User: The target is a DUF1659 domain-containing protein from a Syntrophomonadaceae bacterium, possibly just one domain of it: MAVLETPLGSTLRITLETDFDDDGKPILKNRNFRNVKPNAANQDVFDIANLLVSLQQHTLNAVLRIDEVHLGEE

The starting antibody Fv is: VH: EVQLVESGGGLVQPGGSLRLSCAASGFTDNDRWMHWVRQAPGKGLEWVASIKPSKGSISYADSVKGRFTISADTSKNTAYLQMNSLRAEDTAVYYCARNEKILHRGLKYVTMLYWGQGTLVTVSS VL: DIQMTQSPSSLSASVGDRVTITCRASQSVYVSWLAWYQQKPGKAPKLLIYSASILLSGVPSRFSGSRSGTDFTLTISSLQPEDFATYYCQQRSDSDTYTFGQGTKVELK

Here is the predicted structure of the unmutated complex.
């Protein structure tokens, strides 16, 4: 019995520190970009993220790549 | 002018107690985080404790939990550090510091901006 | 708890040198809660940089801060005589605890 892994797709998530609460804690906001091809290189995804961040003033907290994989039997 | 003045430092035996005070003056509000940061002779900075008086929010470094108590009297704009069960490793200059909002490009950043000049605590037999 | 590992612990440099000091956070942190301080002997620390890269008003433009992942860097582009001091990074945690790096002493060569 073998497990088959089928990539479903990837999401680029950009997390920004956009504002502050009354105590000065950064308020995080996610920007998700779905339909990243599963075979896209991480460097290319990161470069695109940085270009997107360069078009706005908020502080970049994190860049994530979220991959979905279907697990099943052949 | 804004000012933080620490007092209450001195020489104390191990196991003894001291109470430090930090008097704040010249500030337009009384509801900012106040901090104690210490520096042992020849060593780096170590955060000790913090308080935000309006919320009663308090945090302590693990090294002082259960021995030190931070408090504040907003009517006097003063924070206190009650230090009990003192140990030789508590020997340090104790600085008081205060958060402030800094406006930059439409956002109010909060940071530990103002510092006092420190009060020396020596724990020695 | 967040650990801030600062390197180097000391360095010797000449006036005019470019100086780079690095702090590494042991985990992900809020970038807006990363600060750099300067301390001279017998004096309280002074804030130089807040939010990793923003210079406090009055701090000379030769100072800069930057970030790569969990690595934060303080740079002095051309060291001046008044810059011989000890430098600390500082991080505030989500539970309102604070951690300083162990410090970097910048000495005249």
């Amino acid at each position: 019995m073998a497990v088959l892994e089928t990539p479903l797709g990837s999401t680029l998530r950009i997390t920004l520190e956009t504002d502050f609460d009354d105590d000065g804690k950064p308020i995080l906001k996610n920007r998700n970009f779905r339909n990243v091809k599963p075979n896209a290189a991480n460097q290319d995804v990161f470069d695109i993220a940085n270009l997107l961040v360069s078009l706005q003033q908020h502080t970049l907290n994190a860049v994530l790549r979220i991959d979905e994989v279907h697990l099943g039997e052949e | 002018e804004v000012q933080l003045v620490e007092s209450g430092g001195g020489l104390v035996q191990p196991g003894g107690s001291l109470r430090l005070s930090c008097a704040a003056s010249g500030f337009t509000d009384n509801d900012r985080w106040m901090h104690w940061v210490r520096q042992a002779p020849g060593k780096g900075l170590e955060w000790v404790a913090s308080i935000k008086p309006s919320k009663g929010s308090i945090s302590y470094a693990d090294s002082v939990k259960g021995r030190f108590t931070i408090s504040a009297d907003t009517s006097k704009n003063t924070a206190y550090l009650q230090m009990n069960s003192l140990r030789a490793e508590d020997t340090a200059v104790y600085y008081c510091a205060r958060n402030e909002k800094i406006l930059h490009r439409g956002l109010k950043y909060v940071t530990m901006l103002y510092w006092g000049q420190g009060t020396l605590v020596t724990v020695s037999s | 708890d967040i650990q801030m590992t600062q390197s180097p612990s000391s360095l010797s440099a000449s006036v005019g040198d470019r100086v780079t000091i690095t702090c590494r956070a042991s985990q992900s942190v809020y970038v807006s809660w990363l600060a750099w301080y300067q301390q001279k002997p017998g004096k309280a620390p002074k804030l130089l940089i807040y939010s990793a890269s923003i210079l406090l008003s009055g701090v000379p433009s030769r100072f800069s801060g930057s970030r790569s992942g969990t690595d934060f860097t303080l740079t002095i582009s051309s060291l001046q005589p008044e810059d011989f001091a000890t430098y600390y990074c500082q991080q505030r945690s989500d539970s309102d605890t604070y951690t300083f790096g162990q410090g970097t002493k910048v000495e005249l060569k």

Where do they meet?

Model: At target strand residues Glu17 to Phe20, Gly24 to Pro26, Leu28 and Thr59 to Asn61, plus loop residues Asp22 and Asp23. Numbering is sequential along each chain. All structures and binding effects here are computed and would need experimental testing. The best design so far serves as the template.

User: Light-chain Tyr30 in CDR-L1 rests against target Glu17, Lys25, Pro26 and Leu28. What does Tyr30Trp do?

Model: It is predicted to impair binding severely. No reliable pose emerges; the larger indole may not fit.

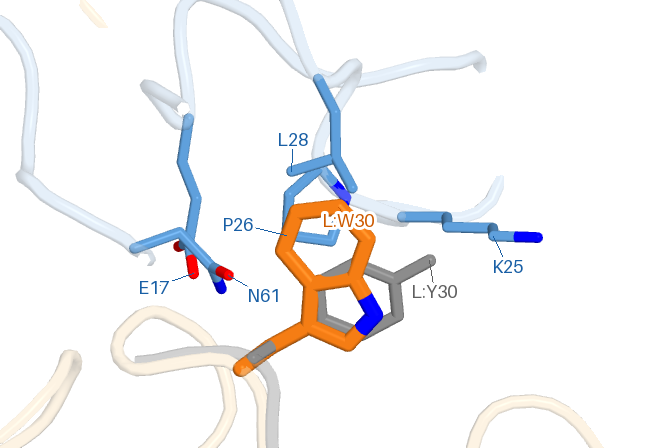
Light-chain Tyr30Trp overlaid on the template's pose near target Glu17, Lys25, Pro26 and Leu28, with the old side chain gray, the new orange and the target blue. Throughout, dashed lines are the polar contacts of just the one model drawn; the discussion ignores those that don't recur across predictions.

User: Light-chain Ser32 hydrogen-bonds to target Glu17 through backbone and side chain, and touches Phe20. What about Ser32Thr?

Model: The calculation strongly disfavors it, and the pose is uncertain. Threonine keeps a hydroxyl, so its added methyl may crowd the site.

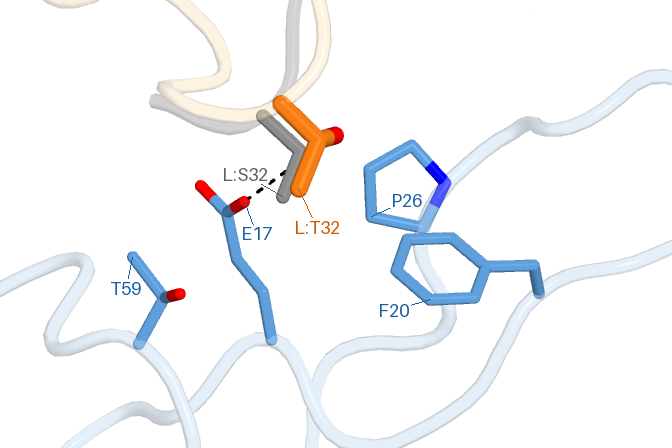
Light-chain Ser32Thr near target Glu17 and Phe20.

User: And light-chain Tyr30Leu, on the target patch around Pro26?

Model: It is inferior by the score, with no dependable pose. Hydrophobicity alone seems insufficient here.

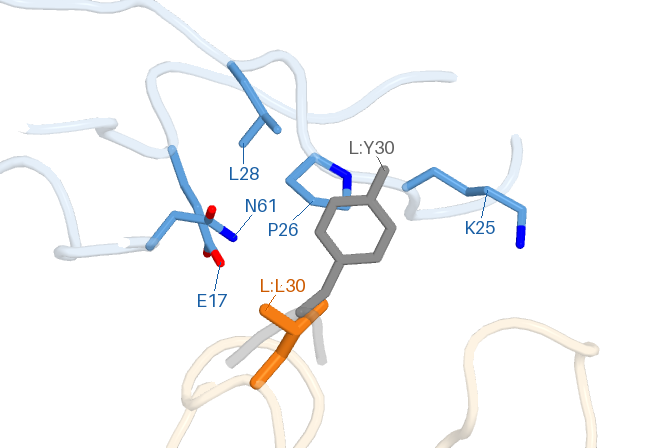
Light-chain Tyr30Leu near target Pro26 and Leu28.

User: Consider heavy-chain Tyr109Met with light-chain Tyr30Arg + Val31Met + Trp33Leu. Besides Tyr30's patch, these involve Tyr109 on target Phe20, Val31 on Glu17 and Thr59, and Trp33 along Gly24 to Pro26.

Model: The set is predicted to be very harmful. The pose is unresolved, and no single swap can be blamed.

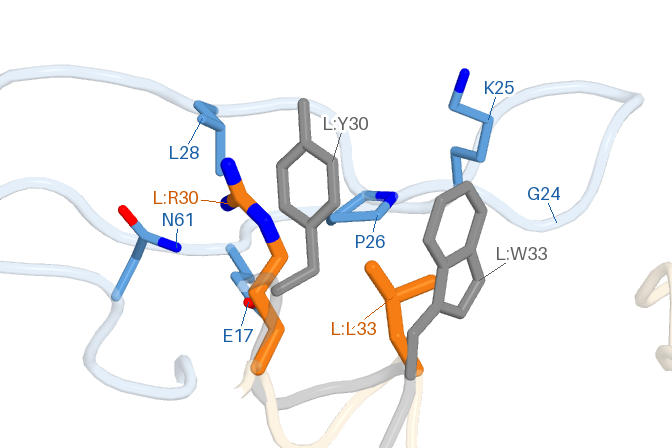
Light-chain Tyr30Arg + Trp33Leu near target Gly24, Lys25 and Pro26.

User: What about heavy-chain Tyr109Asp, replacing the CDR-H3 ring against target Phe20?

Model: The calculation disfavors it. Asp109 touches target Phe20 and Gly24, while heavy-chain Leu107 loses Asp19. A carboxylate probably suits this aromatic, acid-flanked surface poorly.

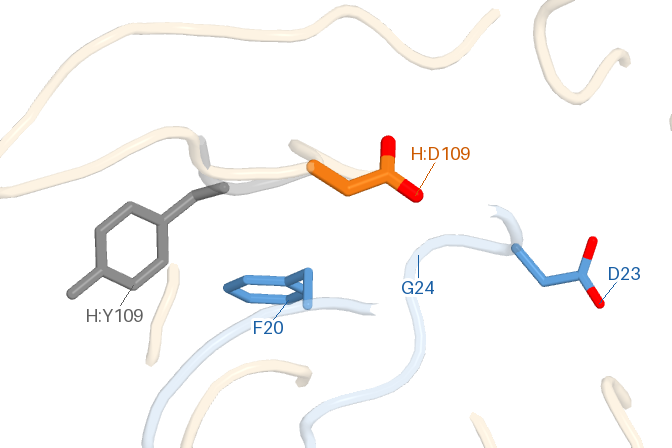
Heavy-chain Tyr109Asp near target Phe20 and Gly24.

User: Take heavy-chain Lys52Tyr + Leu107Ile + Tyr109Lys with light-chain Tyr30Ser. Lys52 salt-bridges target Asp23, Leu107 meets Asp19 and Phe20, and the tyrosines cover Phe20 and the Pro26 patch.

Model: This design is far inferior by the score and has no trustworthy pose. Losing both tyrosines may contribute, but the effects are inseparable.

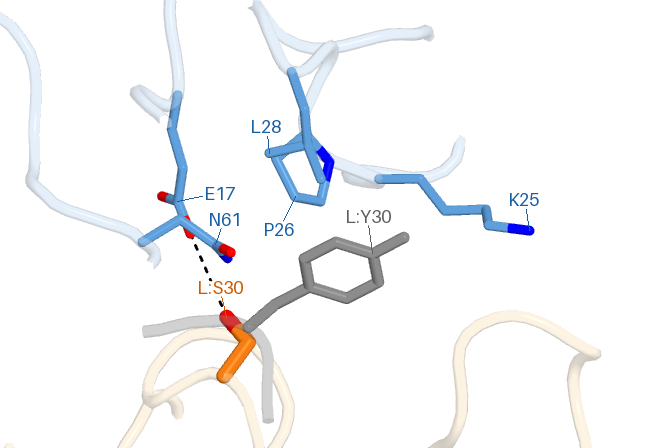
Light-chain Tyr30Ser near target Glu17 and Pro26.

User: How about heavy-chain Lys101Arg + Leu107Phe + Tyr109Asn with light-chain Arg92Thr? Lys101 grazes target Asp22, Leu107 and Tyr109 share Phe20, and Arg92 bonds to Asp23's backbone.

Model: They are predicted to impair binding. Asn109 keeps target Phe20 and bonds to Gly24's backbone, but Phe107 only brushes Phe20, and Arg101 and Thr92 make no lasting contact. The losses may outweigh the new bond.

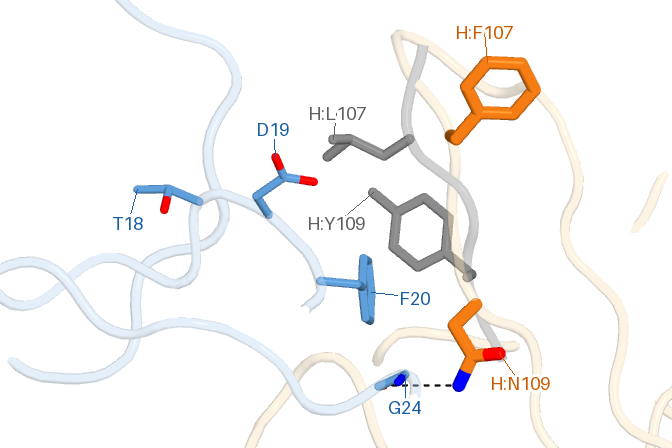
Heavy-chain Leu107Phe + Tyr109Asn near target Asp19, Phe20 and Gly24.

User: Heavy-chain Val110 in CDR-H3 sits against target Gly24. What does Val110Pro do?

Model: It is predicted to improve binding and becomes the template. Pro110 reaches target Phe20 as well as Gly24, and its ring may steady the loop. Heavy-chain Lys52 gains a bond to target Asp22's backbone. Heavy-chain Trp33 and Lys55 also engage Asp23, though they do so in some disfavored designs too.

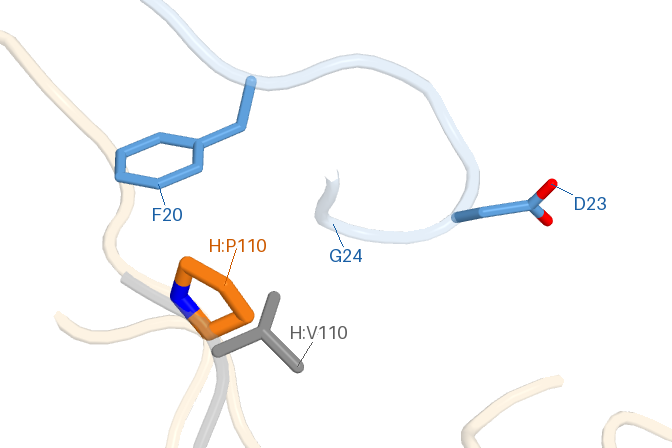
Heavy-chain Val110Pro near target Phe20 and Gly24.

User: Heavy-chain Arg105 only skims target Gln57. What about Arg105Thr?

Model: It is predicted to be harmful. Thr105 has no stable contact, and heavy-chain Lys52 loses its salt bridge to target Asp23, perhaps through an indirect shift.

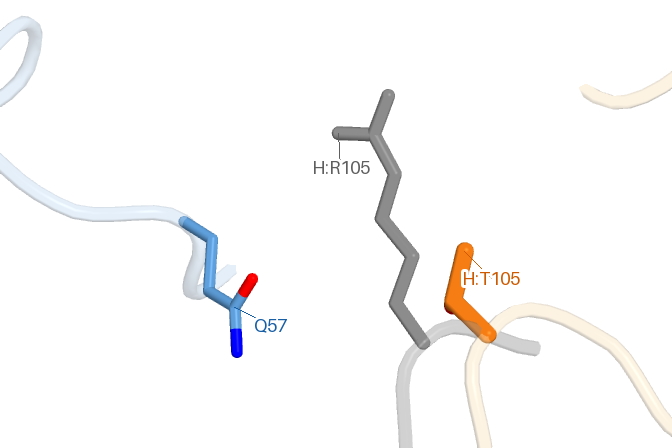
Heavy-chain Arg105Thr near target Gln57.

User: Now consider heavy-chain Trp33Phe + Asn99Glu + Arg105Thr with light-chain Trp33Arg. Heavy-chain Trp33 bonds to target Asp23's backbone, Asn99 lacks a steady contact, and Arg105 skims Gln57. Light-chain Trp33 lies along Gly24 to Pro26, bonding to Gly24's backbone.

Model: The calculation favors this design, making it the template. Heavy-chain Phe33 leans on target Asp23, Glu99 and Thr105 make no steady contact, and Lys52 loses its salt bridge. Light-chain Arg33 keeps the Gly24 bond and touches Phe20 and Pro26, while Arg92 adds Gly24 and Lys25. Arginine may suit this acidic neighborhood, but no swap earns individual credit, and Arg105Thr alone is disfavored.

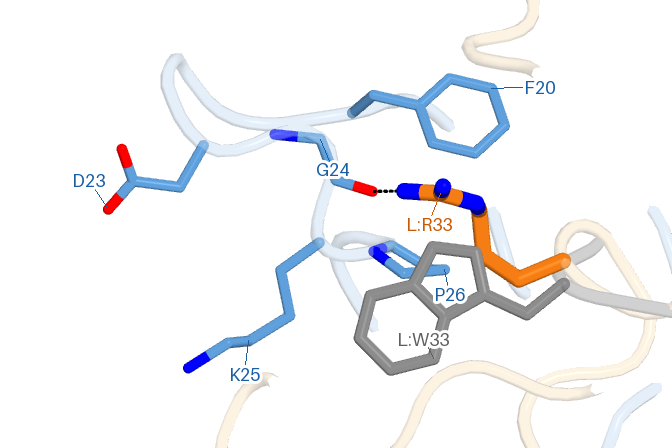
Light-chain Trp33Arg near target Phe20, Gly24 and Pro26.

User: What of light-chain Ser32His, where serine bonds to target Glu17?

Model: It is strongly disfavored by the calculation. His32 keeps the backbone bond and adds target Pro26 and Thr59, but loses the side-chain bond. Light-chain Arg33 loses Phe20, and light-chain Arg92 and heavy-chain Phe33 lose Asp23, suggesting that bulk displaces neighbors.

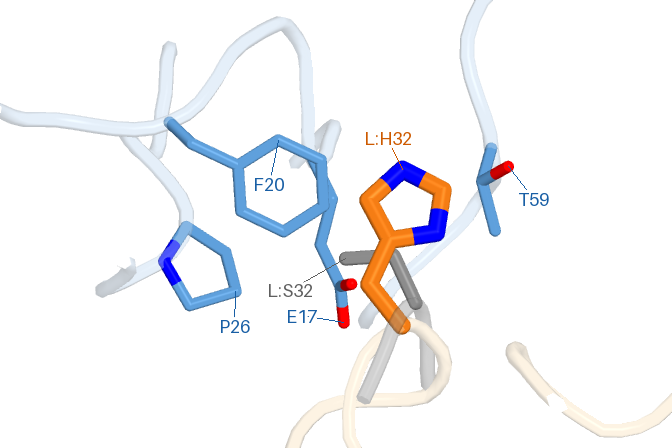
Light-chain Ser32His near target Glu17, Phe20, Pro26 and Thr59.

User: And light-chain Tyr30Val, against target Glu17, Lys25, Pro26 and Leu28?

Model: Predicted binding is greatly impaired. Val30 no longer reaches target Lys25, and light-chain Val29 and Arg33 lose their bonds to Asn61 and Gly24, despite heavy-chain gains at Asp22 and Asp23. Tyrosine's shape may brace CDR-L1.

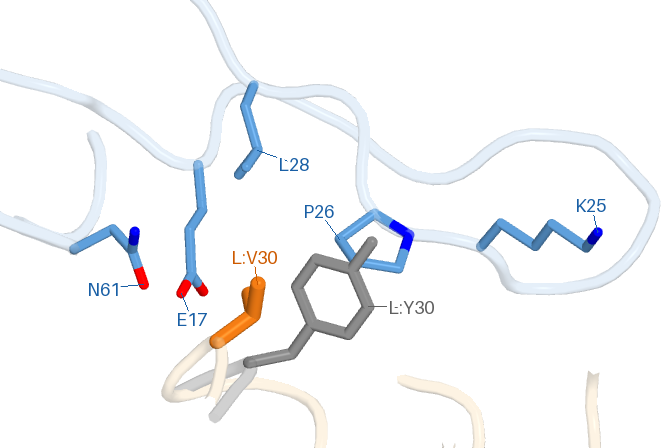
Light-chain Tyr30Val near target Lys25, Pro26 and Asn61.

User: Take heavy-chain Leu107Gln with light-chain Val29Ser + Tyr30Gln + Ser51Asn. Leu107 touches target Asp19, Val29's backbone bonds to Asn61, Tyr30 covers the Pro26 patch, and Ser51 grazes Thr59.

Model: The design is much inferior by the score, with no credible pose. Replacing Tyr30 could suffice, though it is not isolated here.

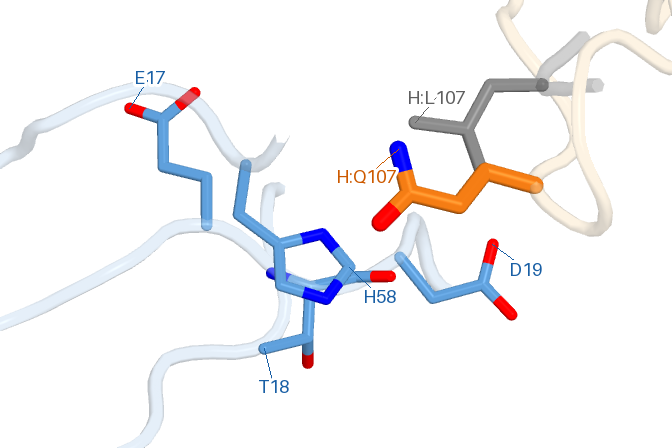
Heavy-chain Leu107Gln near target Thr18 and Asp19.

User: What about light-chain Ser32Ile, beside target Glu17 and Phe20?

Model: It is predicted to be very harmful, leaving the pose undetermined. Isoleucine adds bulk and removes the hydroxyl, and both probably matter.

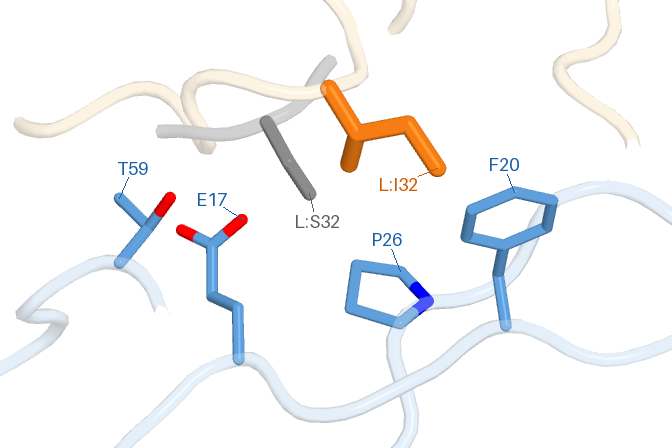
Light-chain Ser32Ile near target Glu17 and Phe20.

User: Heavy-chain Lys52 in CDR-H2 now bonds to target Asp22's backbone. What does Lys52Arg do?

Model: It is predicted to be harmless, with about the same result, so the template stays. Arg52 keeps that bond and salt-bridges target Asp22 and Asp23, and heavy-chain Lys55 also pairs with Asp22. The cost of shedding water may offset these bridges.

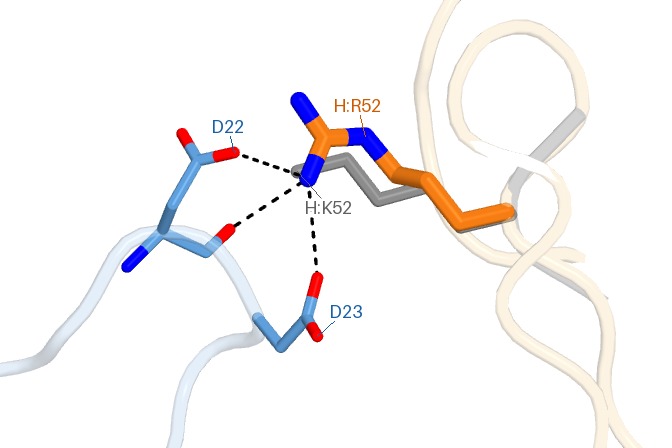
Heavy-chain Lys52Arg near target Asp22 and Asp23.

User: And light-chain Val29Ser alone, where the backbone bonds to target Asn61?

Model: The calculation disfavors it. That bond survives and heavy-chain Lys52 regains target Asp23, but light-chain Arg33 trades Phe20 for Lys25, and Arg92 loses Gly24 and Lys25. Valine may help shape the loop.

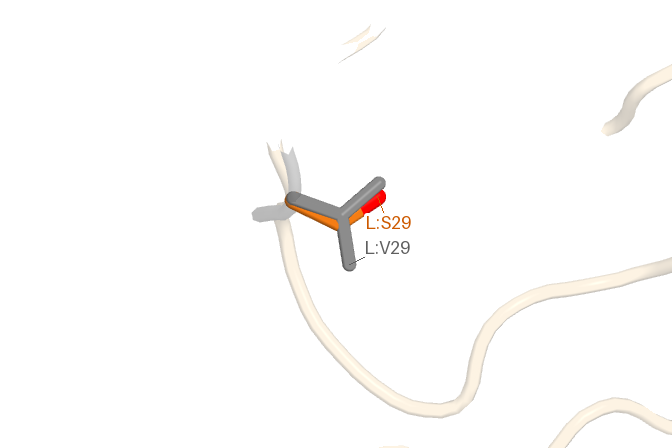
Light-chain Val29Ser, with no target residue near enough to draw.

User: Consider heavy-chain Ser57Asp + Tyr109Phe + Pro110Met with light-chain Ser32Asp. Ser57 brushes target Asp23, Tyr109 and Pro110 meet Phe20, and Ser32 bonds to Glu17.

Model: They are predicted to impair binding greatly, and no clear pose results. The new aspartates may repel the target's acids, though the cause remains uncertain.

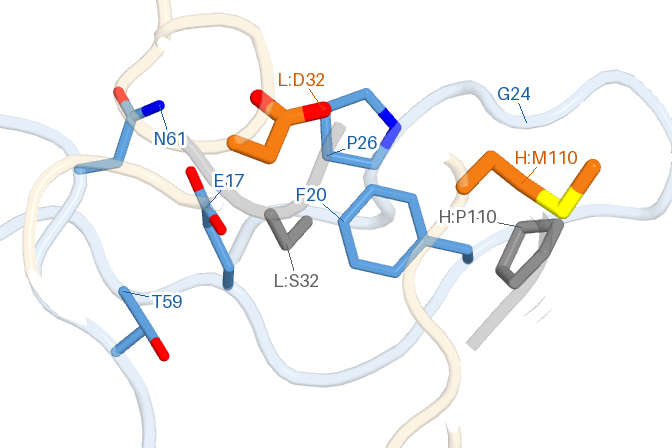
Light-chain Ser32Asp and heavy-chain Pro110Met near target Glu17, Phe20 and Gly24.

User: Which design is best overall?

Model: The one carrying heavy-chain Trp33Phe + Asn99Glu + Arg105Thr + Val110Pro and light-chain Trp33Arg. It is far superior to the start by the score, with a moderately confident predicted interface.

Its sequence is: VH: EVQLVESGGGLVQPGGSLRLSCAASGFTDNDRFMHWVRQAPGKGLEWVASIKPSKGSISYADSVKGRFTISADTSKNTAYLQMNSLRAEDTAVYYCAREEKILHTGLKYPTMLYWGQGTLVTVSS VL: DIQMTQSPSSLSASVGDRVTITCRASQSVYVSRLAWYQQKPGKAPKLLIYSASILLSGVPSRFSGSRSGTDFTLTISSLQPEDFATYYCQQRSDSDTYTFGQGTKVELK

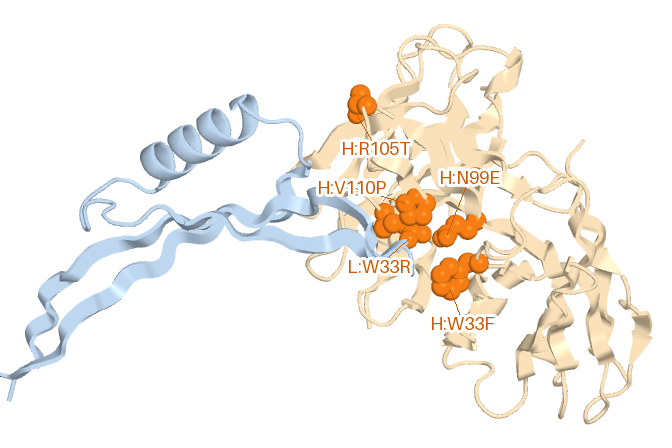
The final complex, with the target pale blue, the binder pale orange and changed side chains as orange spheres.

User: What does this target want from a binder?

Model: The predictions favor light-chain Tyr30 across target Glu17, Lys25, Pro26 and Leu28, a small hydroxyl-bearing Ser32 at Glu17, and Val29 supporting that loop. Around target Phe20 and Gly24, they favor heavy-chain Tyr109's aromatic ring and a compact, rigid Pro110.

In the best model, light-chain Arg33, Arg67 and Arg92 bond to the target's backbone, and light-chain Asp94 and Asp96 pair with target Lys25. Heavy-chain Lys52 and Lys55 face the acidic target loop, with arginine doing about as well at 52.

The predictions argue against replacing light-chain Tyr30, enlarging light-chain Ser32, putting an acid at heavy-chain 109, or assuming that extra contacts mean tighter binding.